User: The target is an mRNA interferase from Acidobacteriota. Where is this antibody Fv expected to bind it?

Target: MSPLSLTRTFPHRGEICLVRLDKNRPALVISSNALNRHALDVCVVPLTSVEHRKFTLRVELPAGEGGLERRSWAKCDQVTTLEKALLRYPPLGRLSSATLARVESAIKTALELP

Starting design: VH: QVQLQESGPGLVKPSETLSLTCTVSGFSLKNINIHWVRQAPGKGLEWLGVIATYGYINFNTPFTSRLTISVDTSKNQFSLKLSSVTAADTAVYYCARFRLHSFLHWGQGTLVTVSS VL: EIVLTQSPDFQSVTPKEKVTITCRASQSVDFFLHWYQQKPDQSPKLLIKHATELVSGIPSRFSGSGSGTDFTLTINSLEAEDAATYYCQQYFSPQPTFGQGTKLEIK

Reply: The site centres on the target's R88 to R94, including a loop with P90 and P91, alongside G66 to E69, R8, L18 and R20. All structures and binding outcomes here are computed, not measured. H: and L: mark the binder's heavy and light chains, and target residues have no prefix. Numbering is sequential along each chain.

User: Call the best design so far the reference. Following H:N33→W, how does binding compare with it?

Reply: It is predicted to be far worse. H:N33 in CDR-H1 rests against P90, and the tryptophan design has no reliable bound structure. A bulky indole may not fit so close to that loop. The starting design remains the reference.

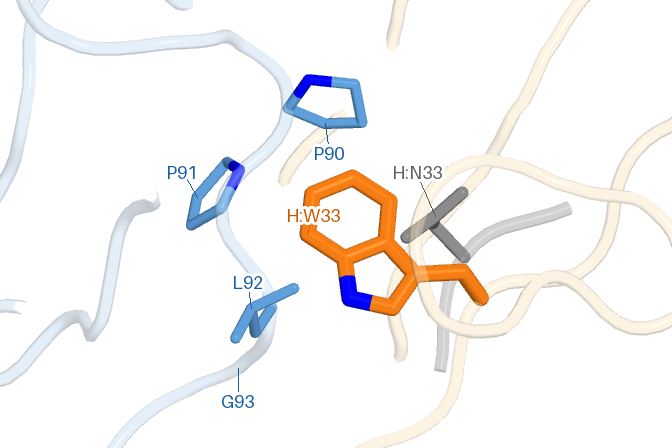
H:N33→W, with the old side chain gray, the new one orange and target residues P90 to G93 blue. In every panel, a dashed line is a polar contact in that particular model; the text counts only contacts that most of the models share.

User: Would H:Y56→W with L:F32→W strengthen the grip?

Reply: No, the predicted grip is much weaker, so neither is kept. H:Y56 in CDR-H2 lies against R8 and Y89 to P91, while L:F32 in CDR-L1 meets R20, N24 and R88. The mutant cannot be placed confidently. Either larger ring might crowd the interface.

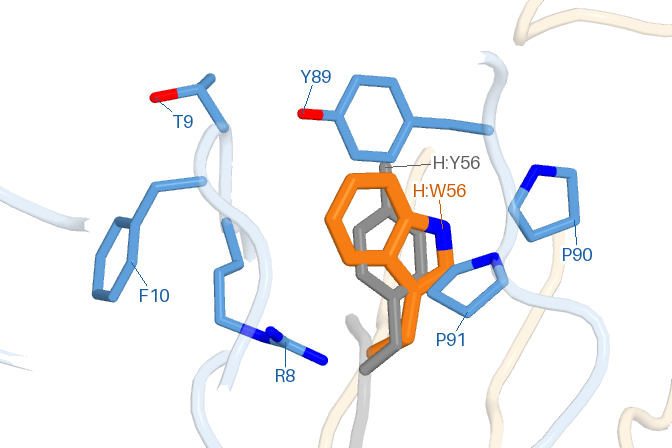
H:Y56→W beside target R8 and Y89 to P91.

User: Do H:N31→L and L:D30→E leave binding intact?

Reply: No, they severely impair predicted binding and are dropped. H:N31 in CDR-H1 fits against G66, G67 and G93 and hydrogen-bonds to the R94 backbone. L:D30 in CDR-L1 forms a salt bridge with R20. Leucine's side chain cannot hydrogen-bond, and glutamate holds its charge farther out, but without a dependable complex these are only possible causes.

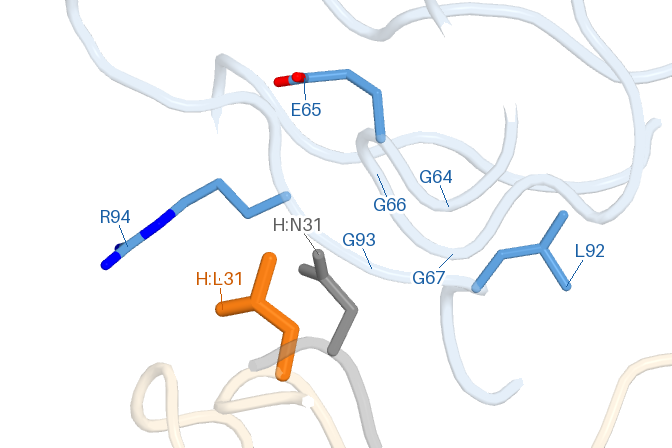
H:N31→L, overlaid on the earlier design's pose, near target G66, G67, G93 and R94.

User: Does H:Y56→L with H:H101→I undermine what the reference does well?

Reply: Yes, badly, according to the prediction, so the reference stands. H:Y56 covers the proline loop, and H:H101 in CDR-H3 contacts L18 and R88. No convincing binding mode emerges with the replacements. Branched aliphatic side chains may be poor substitutes for one or both flat, polar rings.

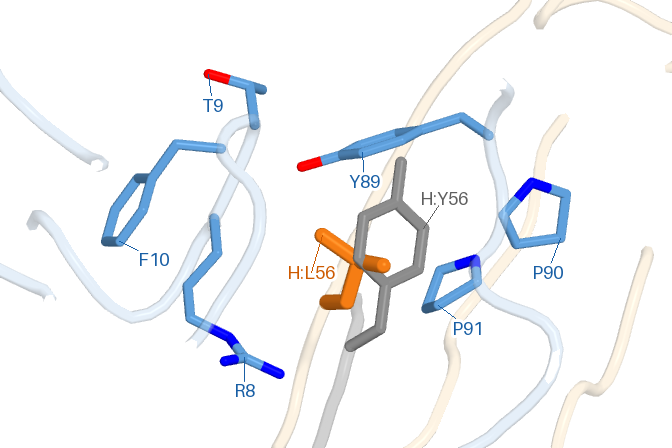
H:Y56→L with target R8 and Y89 to P91.

User: Could H:F59→T with L:Y91→V weaken the interaction?

Reply: Yes, it is expected to weaken it greatly, and neither carries forward. H:F59 in CDR-H2 only grazes P3 and T7, while L:Y91 in CDR-L3 sits against Y89 and P90. Both rings become small, beta-branched side chains, but the resulting complex is too uncertain to show what is lost.

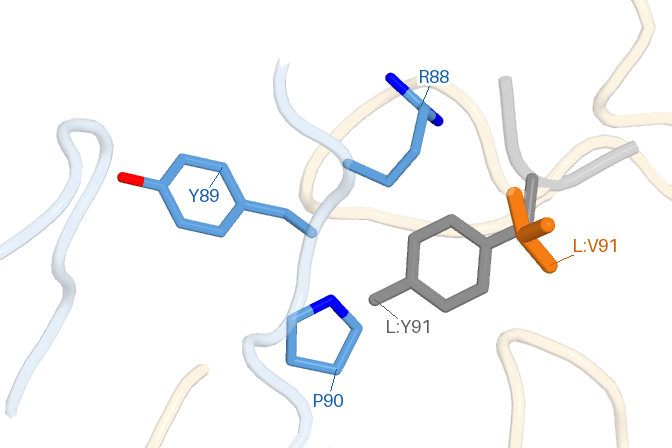
L:Y91→V near target R88, Y89 and P90.

User: Following H:L100→Y, how does the binder compare with the reference?

Reply: It is predicted to bind better. Leucine at this CDR-H3 position touches only E69, whereas tyrosine also reaches L18 and L92, probably covering a hydrophobic patch that leucine misses. Elsewhere, H:I57 and H:F59 gain contact with T7, and L:F31 with K23. This design becomes the reference.

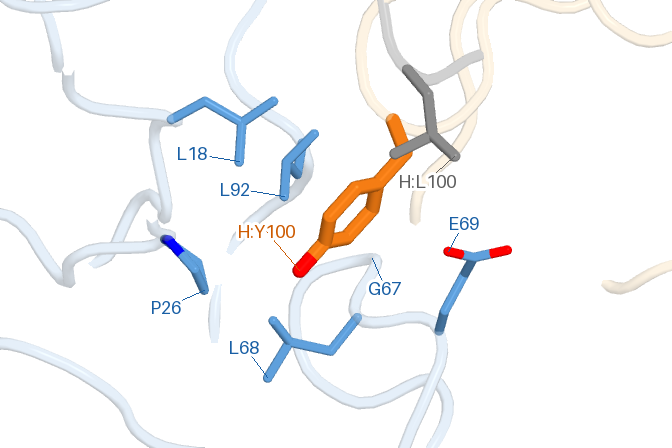
H:L100→Y among target L18, E69 and L92.

User: Would L:Y91→H strengthen the grip?

Reply: No, predicted binding stays roughly where it was. In the current reference, the tyrosine hydrogen-bonds to N24. Histidine bonds to the Y89 backbone instead, and H:I57 loses contact with T7. The exchange of polar partners may simply balance out. The reference keeps tyrosine.

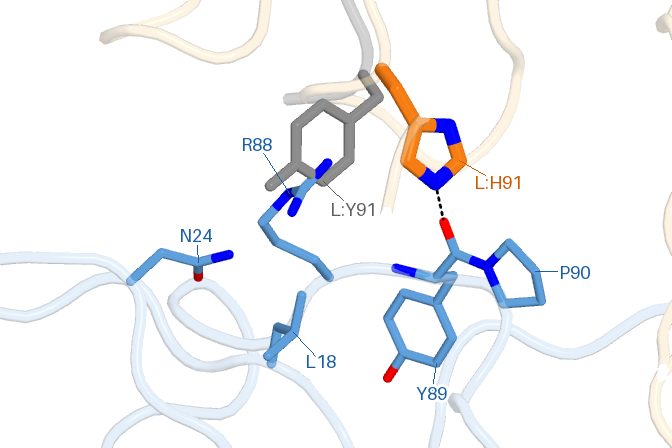
L:Y91→H beside target N24 and R88 to P90.

User: Do H:F98→D and H:S102→A leave binding intact?

Reply: Yes, and they greatly improve predicted binding. Both lie in CDR-H3. H:F98 presses on P90, which aspartate scarcely reaches, and neither serine nor alanine at H:102 makes a lasting target contact. The gains appear elsewhere: H:N33 hydrogen-bonds to the P91 backbone, H:Y100 bonds to the E69 backbone, and H:Y54 meets R94. The pair may let neighbouring loops settle closer, though neither mutation can be credited alone. Both enter the reference.

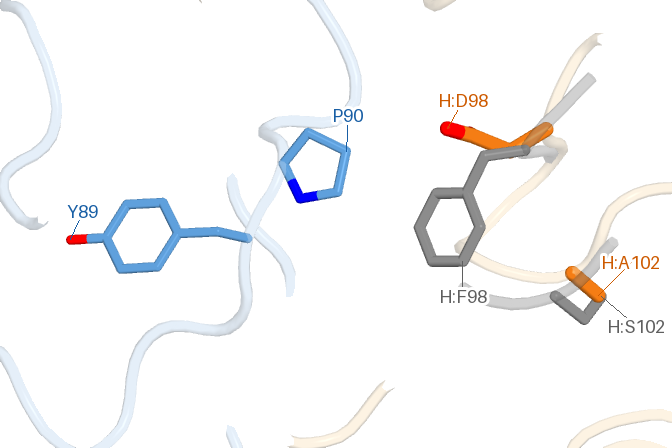
H:F98→D and H:S102→A with target Y89 and P90.

User: Does H:N31→S with H:Y56→D undermine that reference?

Reply: Yes, computed binding falls sharply, and both are discarded. The design has no trustworthy placement on the target. Serine may be too short to make asparagine's bond to the R94 backbone, and aspartate would put a charge where a ring covers Y89 to P91.

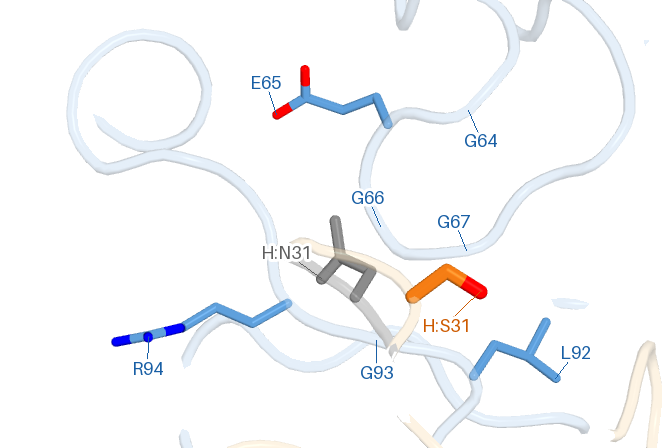
H:N31→S near target G66, G67, G93 and R94.

User: Could H:N31→W with H:Y56→F weaken the interaction?

Reply: Yes, the modelled interaction is far weaker, so the reference is unchanged. Tryptophan still lies on the target's glycines and touches R94, but loses the backbone hydrogen bond. Phenylalanine retains Y89 to P91 but no longer reaches R8, and H:Y54 loses L92 and R94. This suggests that nonpolar contact cannot make up for the missing amide, hydroxyl or both.

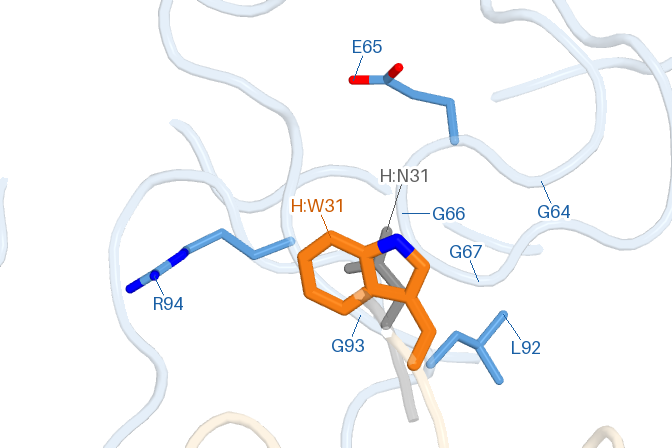
H:N31→W beside target G66, G67, G93 and R94.

User: Following H:Y56→N and L:F92→D, how does binding compare?

Reply: It is predicted to be far worse, and neither is retained. Asparagine hydrogen-bonds to R8 but gives up tyrosine's packing on Y89 to P91. In CDR-L3, L:D92 keeps contact with R88 and forms a salt bridge to it, while the backbone hydrogen bond made by L:F92 disappears. H:Y54 also loses L92. The new polar links apparently do not repay those losses.

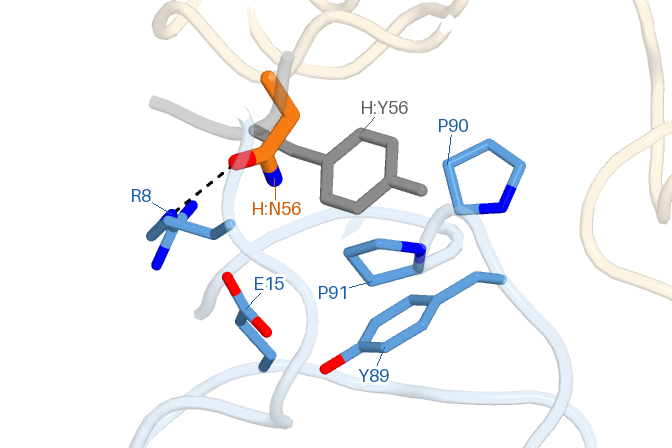
H:Y56→N with target R8, E15 and Y89 to P91.

User: Would H:Y54→T tighten the grip?

Reply: No, the expected grip is about the same. This CDR-H2 tyrosine touches E15 and P91 to R94 and hydrogen-bonds to the P91 backbone. Threonine keeps only P91 and G93 but bonds to R8 through its own backbone. R88 gains hydrogen bonds from H:H101 and the L:Y91 backbone while losing L:F92, and L:Y91 leaves P90. The rearrangement seems to compensate for the missing ring. Tyrosine stays.

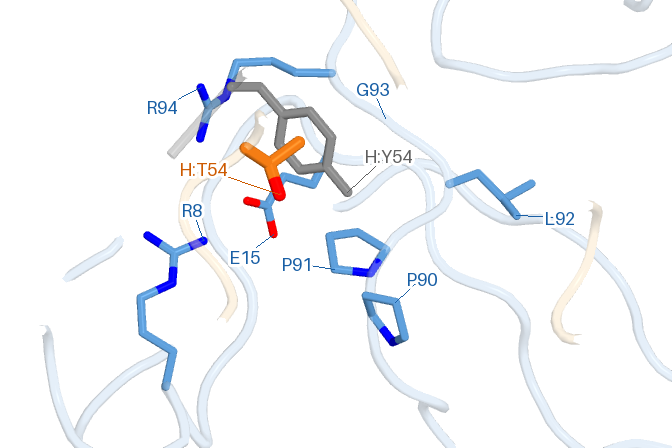
H:Y54→T near target R8, E15 and P90 to R94.

User: Do H:Y54→N and H:H101→W leave binding intact?

Reply: No, predicted binding is heavily impaired, so both are set aside. In the reference, H:H101 nestles against L18 and R88 to P90 and hydrogen-bonds to the P90 backbone, while H:Y54 holds P91. The mutant's contacts cannot be assigned reliably. Since H:54 tolerates threonine, crowding by tryptophan is plausible, but asparagine could also contribute.

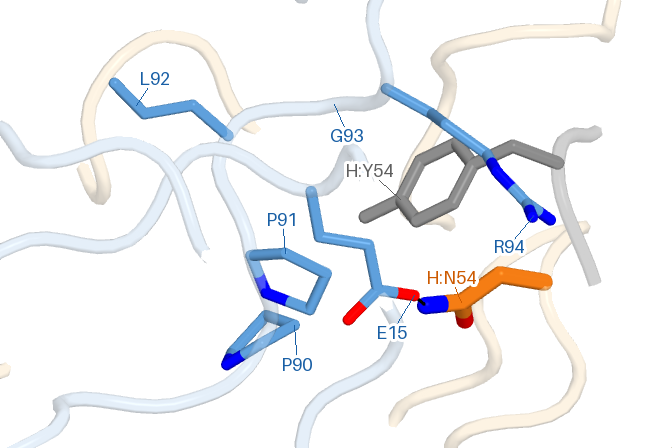
H:Y54→N beside target E15 and P90 to R94.

User: Does H:N31→Q with L:Y91→F undermine the reference's binding?

Reply: Yes, it is predicted to bind worse, and the reference holds. Glutamine preserves the bond to the R94 backbone but loses the fit against G66, G67 and G93. Phenylalanine contacts P90 just as tyrosine does. The longer amide may sit less snugly, although its effect is not isolated.

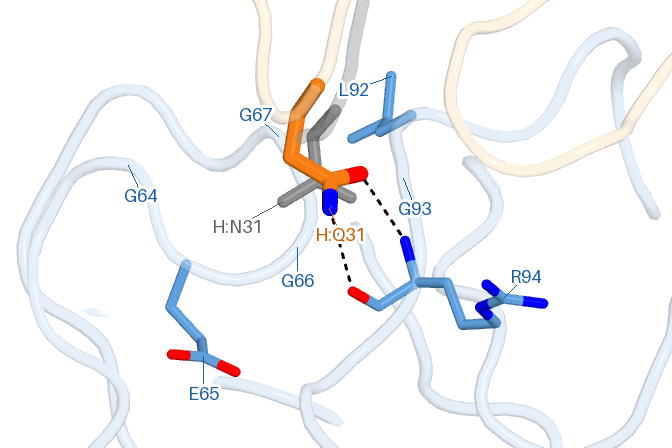
H:N31→Q with target G66, G67, G93 and R94.

User: Could H:F59→Y with H:Y100→Q weaken the interaction?

Reply: Yes, weaker binding is expected, so neither is adopted. H:59 goes from skimming L6 to resting on L4. Glutamine at H:100 keeps contact with L18 and E69 but loses L92 and the bond to the E69 backbone. That fits the earlier advantage of tyrosine over leucine, though either mutation could contribute.

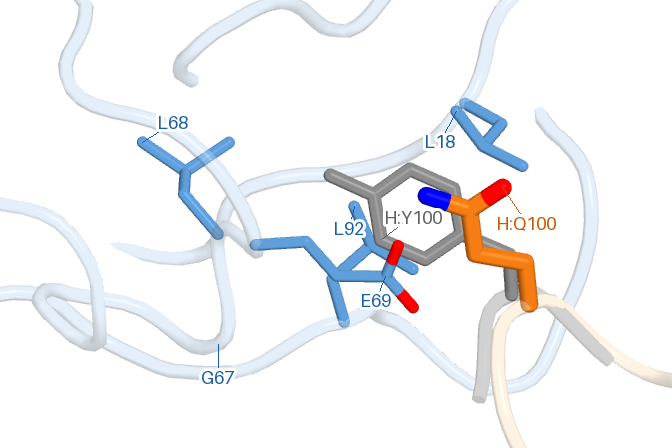
H:Y100→Q among target L18, E69 and L92.

User: Following H:I57→A and L:Y91→S, how does the binder compare?

Reply: It is predicted to bind better and becomes the reference. H:I57 in CDR-H2 leans on L6, whereas alanine only brushes L6 to R8. Serine gives up tyrosine's contact with P90 and hardly reaches Y89. Meanwhile, H:H35 comes against P90. Smaller side chains may let the proline loop seat better, but the contacts explain the gain only partly, and the two effects cannot be separated.

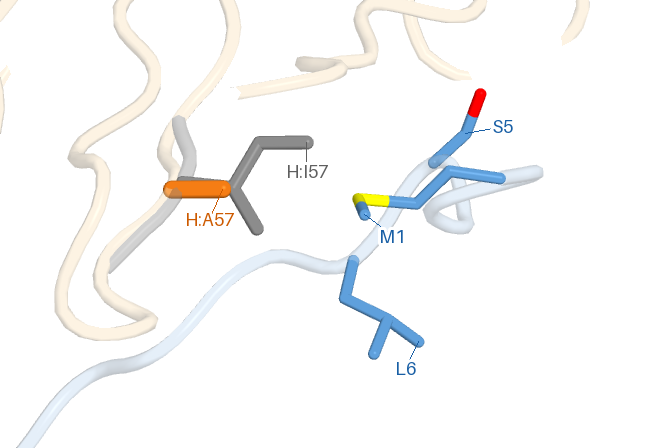
H:I57→A near target M1, S5 and L6.

User: Which design is best overall?

Reply: That latest reference, which carries H:I57→A, H:F98→D, H:L100→Y, H:S102→A and L:Y91→S. It is predicted to bind far better than the starting design, with a confidently modelled interface.

Its sequence: VH: QVQLQESGPGLVKPSETLSLTCTVSGFSLKNINIHWVRQAPGKGLEWLGVIATYGYANFNTPFTSRLTISVDTSKNQFSLKLSSVTAADTAVYYCARDRYHAFLHWGQGTLVTVSS VL: EIVLTQSPDFQSVTPKEKVTITCRASQSVDFFLHWYQQKPDQSPKLLIKHATELVSGIPSRFSGSGSGTDFTLTINSLEAEDAATYYCQQSFSPQPTFGQGTKLEIK

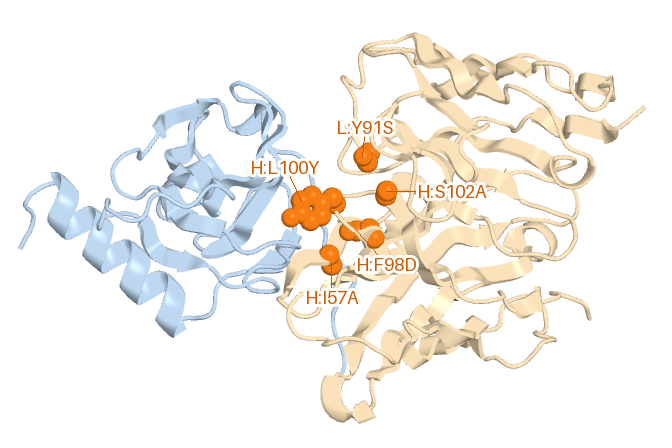
The whole final complex, with the target pale blue, the binder pale orange and side chains that differ from the start as orange spheres.

User: What does this target want from a binder?

Reply: The predictions favor aromatic packing around the proline loop, combined with hydrogen bonds to the target's backbone. H:Y56 covers R8 and Y89 to P91, H:H101 bonds to P90, and H:Y100 spans L18, E69 and L92. Tyrosine at H:100 is the only gain traced to a single mutation. Compact amides suit H:31, against the glycines and R94, and H:33, beside the prolines. Around this core, H:R99 pairs with E69, L:D30 pairs with R20, and L:F32 and L:F92 lie against R88.

Not every contact appears to need a large side chain. H:54 accepts tyrosine or threonine, and smaller residues are favored as pairs: H:D98 with H:A102, and H:A57 with L:S91.

The predictions argue against tryptophan at H:33. They also discourage replacing H:N31, H:Y56 or H:H101, even conservatively at the first two, although that evidence comes entirely from designs with paired mutations.